# Stepwise mutation of a minibinder against a HicB-like antitoxin

The target was a bacterial protein containing a HicB-like antitoxin domain of a toxin-antitoxin system.

Target sequence: MHQYVGLIHKEAGSHFGVSFPDFPGVVTAGATVDEARDLAEEALAFHVEGMIKDGKAVPLPTKLEQIRADPAHPVWSAILVPLKIN

Starting binder sequence: SRELRRRIEEVLARLENGEGYTLSDLAEEMGELLKLAKKAGVSQTAHSLIRELGEVVAAGISPELKKRRQELVKQIREQLKKE

Predicted complex (target, then binder):
Amino acid sequence: MHQYVGLIHKEAGSHFGVSFPDFPGVVTAGATVDEARDLAEEALAFHVEGMIKDGKAVPLPTKLEQIRADPAHPVWSAILVPLKIN
Amino acid sequence: SRELRRRIEEVLARLENGEGYTLSDLAEEMGELLKLAKKAGVSQTAHSLIRELGEVVAAGISPELKKRRQELVKQIREQLKKE
């Protein structure tokens, strides 16, 4: 089972955003960290399922250490989000 | 189910017509839409349109992106009526 790095950042107004360096078009937000994580897991699954159905290649997960070394990614909290697809 | 489709339409309406929405507001609505669409088991066509909407939301806020979002919401709404 693949796990992808999700970058958590706090938005104005008490929202928590999650973005995926491996999937630039996937962003979610939630009122709490737990909600944002849960929505990010659903968003990741939905996006990848669609890519597979469209016959597109799914990128391998970029390791957290590579992401933290990349100056394009500010210092944010990071989580590992499992890809749960059927 | 009818309840899931009703909730989906409420989210679509907010994505289409939300006044003063920030990118965070749109991202939150997008997350809810993805969750509901997965539960509803939408068709591959609806799935692709919803994914495209997510990409437009992730691209940011501009009048052009707002028009594209509104167009995609209409297409999603019409597709779901067929299902």

All structures and binding changes described here were predicted by computation, and none was measured.

## 1. Ala27Gly and Ile50Asn

In the presence of Ala27Gly and Ile50Asn, predicted binding appeared diminished. Neither this candidate nor the starting design could be placed reliably on the target, so contacts offered no explanation. Glycine may have destabilised the binder's second helix, or asparagine may have removed useful hydrophobic surface from its third. The starting design remained the running best.

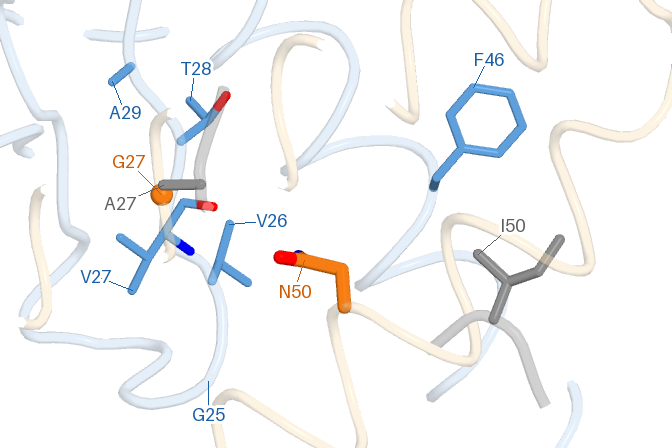
Ala27Gly and Ile50Asn, with old side chains in gray, new ones in orange, and target residues, including Val27, Thr28 and Phe46, in blue. The close-ups each come from a single predicted structure, whose polar contacts are dashed; a bond that most other predictions lack is treated as absent in the text.

## 2. Ser24Ile and Glu28Trp

What Ser24Ile and Glu28Trp produced was tighter predicted binding, and the binder now took up a well-defined position. On helix 2, Ile24 lay against target Glu11 and His15, while Trp28 covered target Ala29 and Gly30. Replacing polar groups with larger hydrophobic ones plausibly anchored this end of the helix, although their separate contributions were unknown. Both were carried forward.

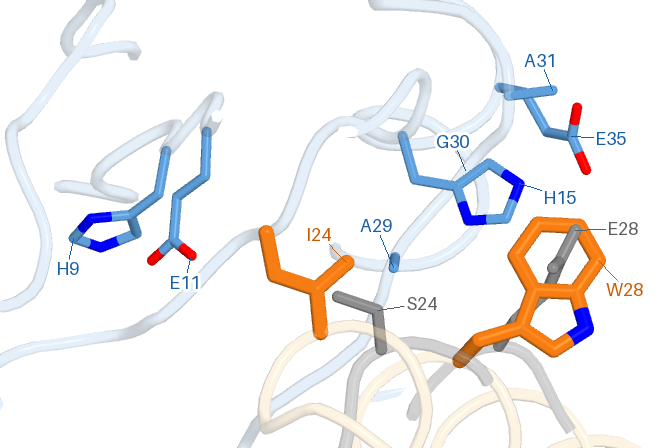
Ser24Ile and Glu28Trp with target Glu11, His15, Ala29 and Gly30.

## 3. Leu34Ala

With Leu34Ala, computed affinity improved over the running best. The leucine on helix 2 had touched target Phe46, whereas alanine reached both Phe46 and Ala43. Binder Lys35 also gained contact with target Leu39 and Glu42, and binder Lys38 exchanged packing against Phe46 for a salt bridge to target Glu49, although Trp28 left target Gly30. The smaller side chain may have let the helix settle differently, and it was kept.

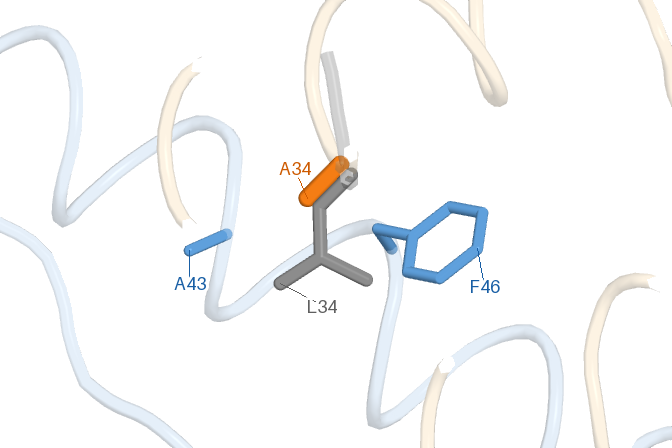
Leu34Ala with target Ala43 and Phe46.

## 4. Lys35Arg and Gln44Arg

In the presence of Lys35Arg and Gln44Arg, modelled binding appeared enhanced. On helix 3, Gln44 had rested against target Lys53 and hydrogen-bonded to Asp54 and the Gly50 backbone. Arg44 instead bonded to the Lys53 backbone and formed a salt bridge with Asp54. Binder Arg35 retained target Glu42 but lost Leu39. The new charge pair may have helped, but neither mutation was tested alone. Both entered the running best.

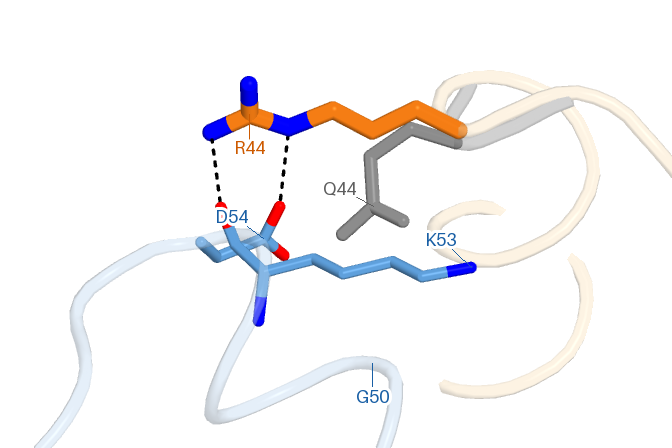
Gln44Arg with target Gly50, Lys53 and Asp54.

## 5. Trp28Glu and Ala58Glu

Trp28Glu and Ala58Glu produced far weaker predicted binding. Trp28 had leaned on target His15, whereas Glu28 met target Ala29 and brought its negative charge close to target Glu35. Binder Ile24 also lost target Glu11. On helix 3, Glu58 turned alanine's marginal contacts into packing against target Gly25 and Val27 and a hydrogen bond to the Gly25 backbone. Repulsion and lost aromatic packing at position 28 therefore seemed the likelier cause. Neither mutation was kept.

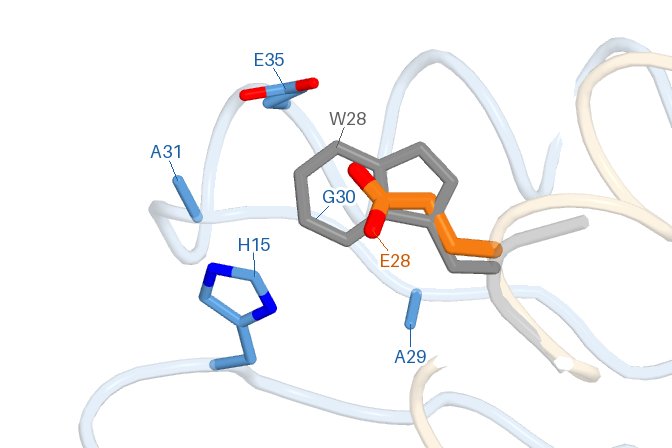
Trp28Glu with target His15, Ala29 and Glu35.

## 6. Gly31Tyr

With Gly31Tyr, computed affinity fell far below that of the running best. Gly31, on helix 2, had only grazed target Val27, Thr28 and Leu39, yet the tyrosine variant had no reliable placement. The helix probably passed too close to the target here to admit an aromatic ring, so sparse contacts need not mean spare room. Glycine was retained.

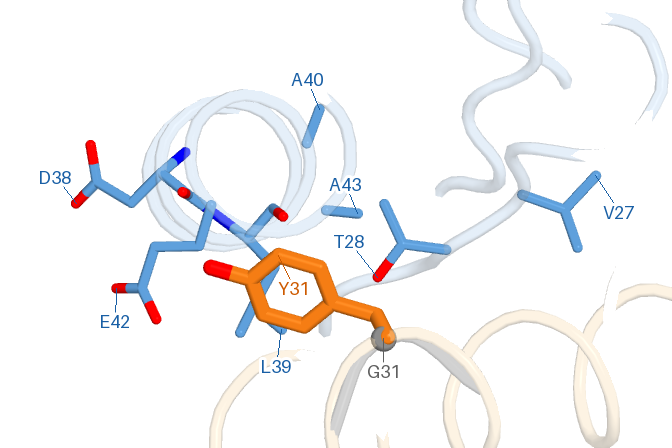
Gly31Tyr laid onto the earlier design's pose, with target Val27, Thr28 and Leu39.

## 7. Arg44Gln and Ala58Asp

In the presence of Arg44Gln and Ala58Asp, predicted binding appeared enhanced. Ala58 had scarcely reached target Pro24, Gly25 and Val27, whereas aspartate packed against the latter two and hydrogen-bonded to the Gly25 backbone. Gln44 recovered its earlier contacts at the expense of the salt bridge to target Asp54, and Trp28 gained target Ala29. Engaging the Gly25 loop may have supplied the benefit, although the reversion could also have contributed. Both were adopted.

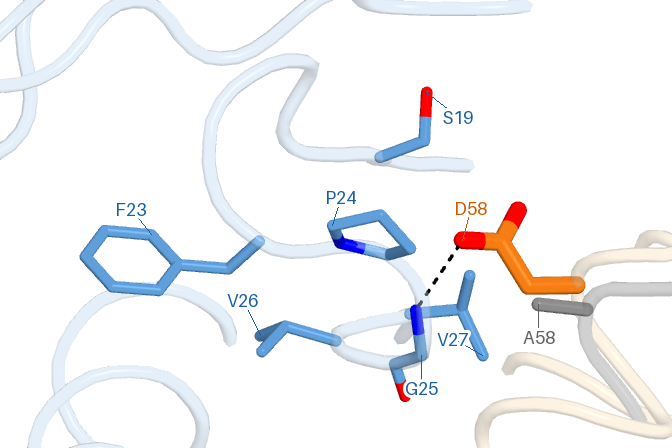
Ala58Asp with target Pro24, Gly25 and Val27.

## 8. Ala27Phe

What Ala27Phe produced was essentially unaltered binding in the model. The alanine on helix 2 had contacted target Val27 and Thr28, and phenylalanine extended that patch to His9, Gly17, Val18 and Ser19. Binder Ile24 also gained target His9, and Lys38 regained target Phe46. There was apparently room for a ring, but the contacts did not explain why filling it brought no advantage. The running best kept alanine.

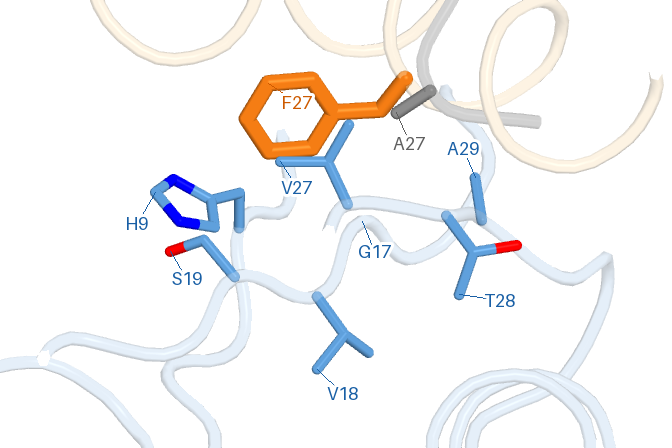
Ala27Phe with target His9, Gly17, Ser19, Val27 and Thr28.

## 9. Leu23Ala and Ala37Gly

With Leu23Ala and Ala37Gly, expected affinity stayed near that of the running best. Shortening Leu23 removed a glancing contact with target His73, while Gly37 only brushed target Phe46, against which alanine had packed. Both helix 2 side chains therefore seemed to contribute little, unless their effects cancelled. The running best was unchanged.

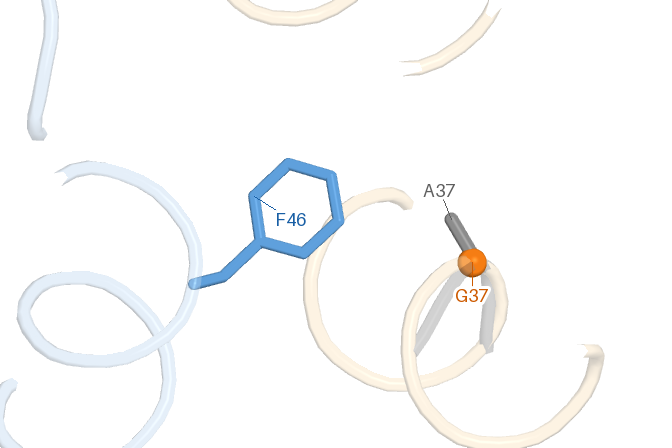
Ala37Gly with target Phe46.

## 10. Gly31Gln and Gln44Met

In the presence of Gly31Gln and Gln44Met, predicted binding appeared greatly diminished, and no dependable arrangement of the complex emerged. Glutamine added bulk where Gly31 had skimmed target Val27 and Thr28, and methionine could not reproduce the hydrogen bonds from Gln44 to target Gly50 and Asp54. Crowding at position 31 would agree with the tyrosine result, although either mutation might have done harm. Both were discarded.

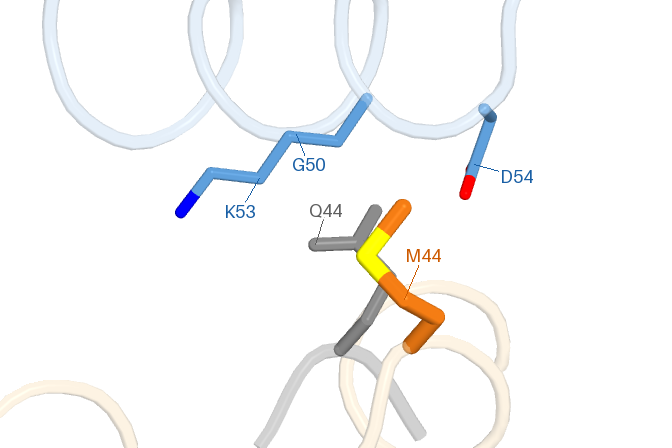
Gln44Met with target Gly50, Lys53 and Asp54.

## 11. Ile24Leu, Gln44Leu and Arg51Gln

Together, Ile24Leu, Gln44Leu and Arg51Gln produced much weaker modelled binding. Leu24 met target Glu11 instead of His15 and Gly17. Leu44 lay against target Lys53 and Asp54 without glutamine's hydrogen bonds. Further along helix 3, Gln51 kept target His47 but lost arginine's packing against Gly50 and its salt bridge to Asp54. Depriving that carboxylate of both polar partners was plausibly costly, despite extra packing around target Phe46 and His47. None of the three was kept.

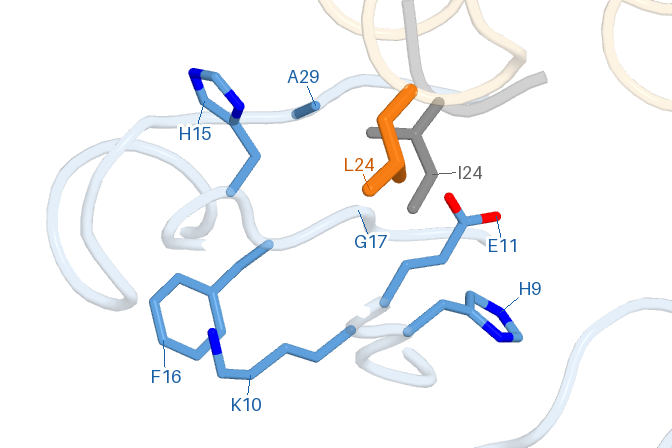
Ile24Leu with target Glu11, His15 and Gly17.

## 12. Gln44Pro and Arg51Glu

With Gln44Pro and Arg51Glu, computed affinity dropped sharply from the running best, and the binder's position became uncertain. Both original residues had engaged target Asp54. Proline could not donate a hydrogen bond and might have distorted helix 3, while glutamate would have replaced a salt bridge with facing negative charges. The pair was rejected.

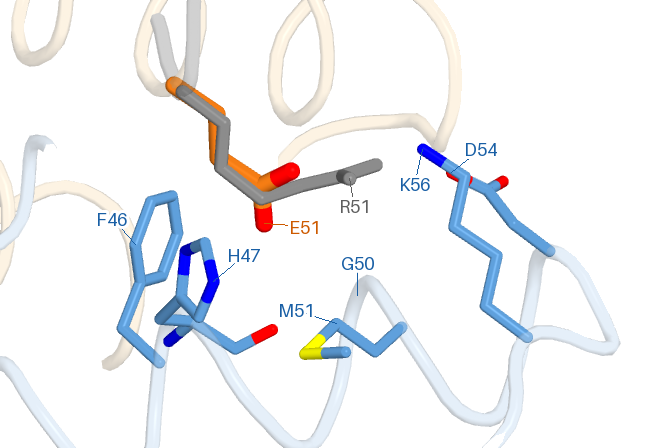
Arg51Glu with target His47, Gly50, Asp54 and Lys56.

## 13. Gly54Ser

In the presence of Gly54Ser, predicted binding appeared severely diminished. Binder Gly54, on helix 3, had lightly touched target Gly25 and Val27. Serine added a hydrogen bond to the Gly25 backbone, and Arg35 gained target Leu39, but binder Met30 lost target Val27 and Gln44 lost its bond to target Gly50. Even this small side chain may have wedged the surfaces out of register. Glycine stayed.

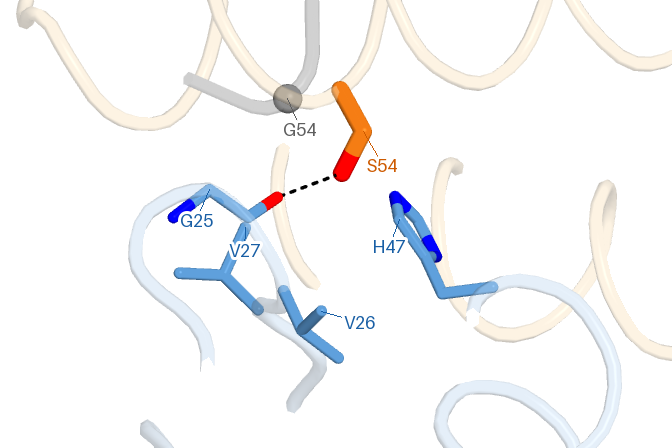
Gly54Ser with target Gly25, Val26, Val27 and His47.

## 14. Ala34Met, Ser48Thr and Arg51Asn

What Ala34Met, Ser48Thr and Arg51Asn produced was tighter predicted binding. Met34 reached target Ala43 and Phe46, where alanine had by then contacted only Phe46. On helix 3, Thr48 hydrogen-bonded to target Asp54, whereas serine had lacked a consistent partner. Asn51 gave up the Asp54 salt bridge but bonded to both the backbone and side chain of target His47, also removing a positive charge from near target Lys56. Binder Ile24, Lys38 and His47 gained packing against target His9, Phe46 and Glu49, respectively.

Threonine may have compensated for the lost salt bridge, and flexible methionine may have fitted where branched leucine had fitted less well. No single contribution was isolated, and all three were carried forward.

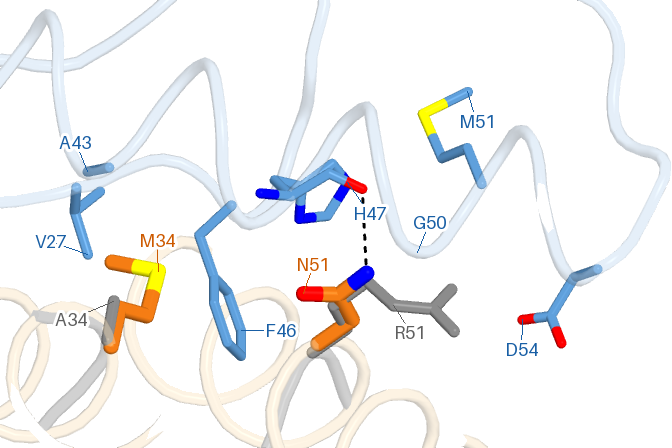
Arg51Asn and Ala34Met with target Ala43, Phe46, His47 and Asp54.

## 15. His47Leu and Asn51Arg

With His47Leu and Asn51Arg, expected affinity was far lower than for the running best, and the model found no convincing placement. Binder His47, on helix 3, had hydrogen-bonded to the backbone of target Phe46 while lying against Phe46, Glu49 and Gly50. Leucine's side chain could not make that bond, and Asn51's bonds to target His47 were also at risk. Because earlier candidates had accommodated Arg51, leucine seemed the likelier cause. Neither was retained.

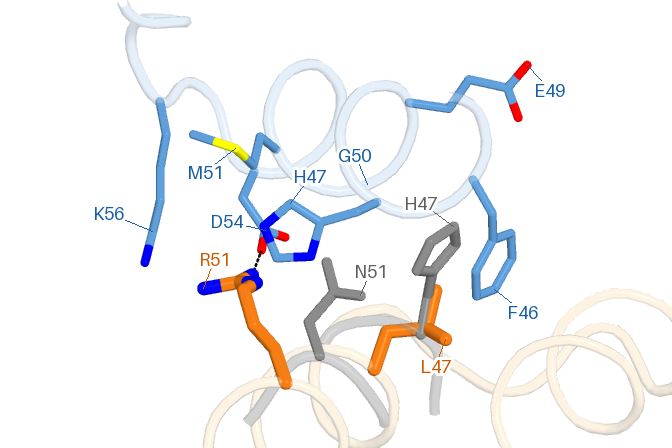
His47Leu and Asn51Arg with target Phe46, His47, Glu49 and Gly50.

## 16. Gln44Arg and His47Gln

In the presence of Gln44Arg and His47Gln, modelled binding appeared diminished. Arg44 again paired with target Asp54 and bonded to the Lys53 backbone. Gln47 preserved the bond to target Phe46 and added one to Lys53, but lost Glu49. Elsewhere, binder Val42 gained target Phe46, while Ile24 lost target His9 and Gly17. Lost packing may have outweighed the added polar contacts. The running best stood.

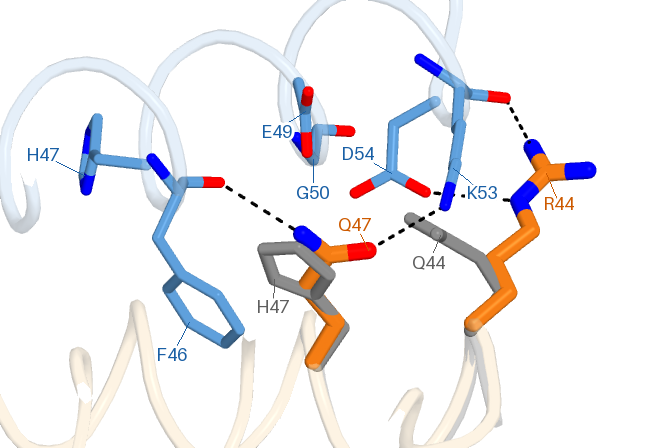
Gln44Arg and His47Gln with target Phe46, Glu49, Lys53 and Asp54.

## 17. Ile24His and Ala27His

Ile24His and Ala27His produced weaker predicted binding. His24 touched target Glu11 in place of His9, His15 and Gly17, and neighbouring Trp28 also lost His15. His27 kept alanine's contacts with target Val27 and Thr28. Since position 27 had tolerated phenylalanine, and Leu24 had shifted in the same way, the loss of isoleucine was the more probable cause. Neither mutation was adopted.

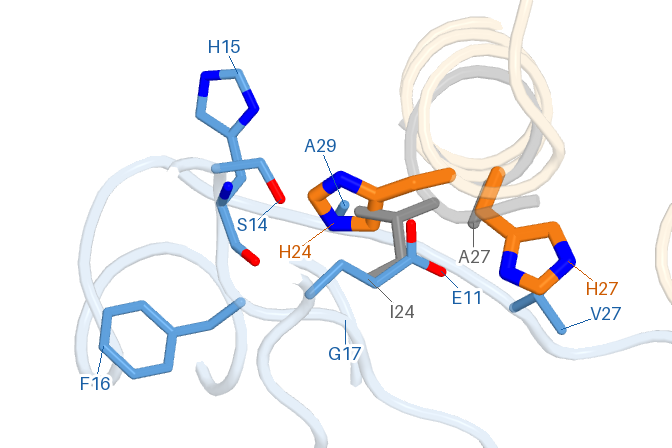
Ile24His and Ala27His with target Glu11, His15, Gly17 and Val27.

## The final design and the target's preferences

Candidate 14 was the best overall, with far better predicted binding than the starting design. Its net mutations were Ser24Ile, Glu28Trp, Leu34Met, Lys35Arg, Ser48Thr, Arg51Asn and Ala58Asp.

Final binder sequence: SRELRRRIEEVLARLENGEGYTLIDLAWEMGELMRLAKKAGVSQTAHTLINELGEVVDAGISPELKKRRQELVKQIREQLKKE

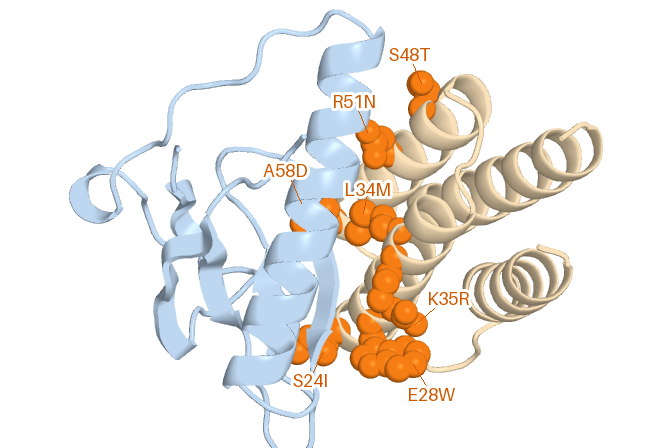
The whole final complex, with the target in pale blue, the binder in pale orange and side chains that differ from the start as orange spheres.

On helix 2, the predictions favoured a largely hydrophobic face: isoleucine at 24 against target His9, His15 and Gly17, tryptophan at 28 against His15 and Ala29, and methionine at 30 against Val27. Position 34, beside target Ala43 and Phe46, suited a small or flexible nonpolar residue. Basic residues at 35 and 38 met target Glu42 and Glu49.

On helix 3, they favoured hydrogen-bonding side chains: Gln44 and Thr48 for target Asp54, His47 for the target Phe46 backbone, Asn51 for target His47, and Asp58 for the target Gly25 backbone. Most of these preferences rested on combined mutations.

Single mutations argued most directly for keeping glycine at binder positions 31 and 54, and predicted no benefit from phenylalanine at 27. Less directly, the predictions disfavoured replacing Ile24, placing acidic residues at 28 or 51 near target carboxylates, and removing hydrogen-bonding groups from 44 or 47.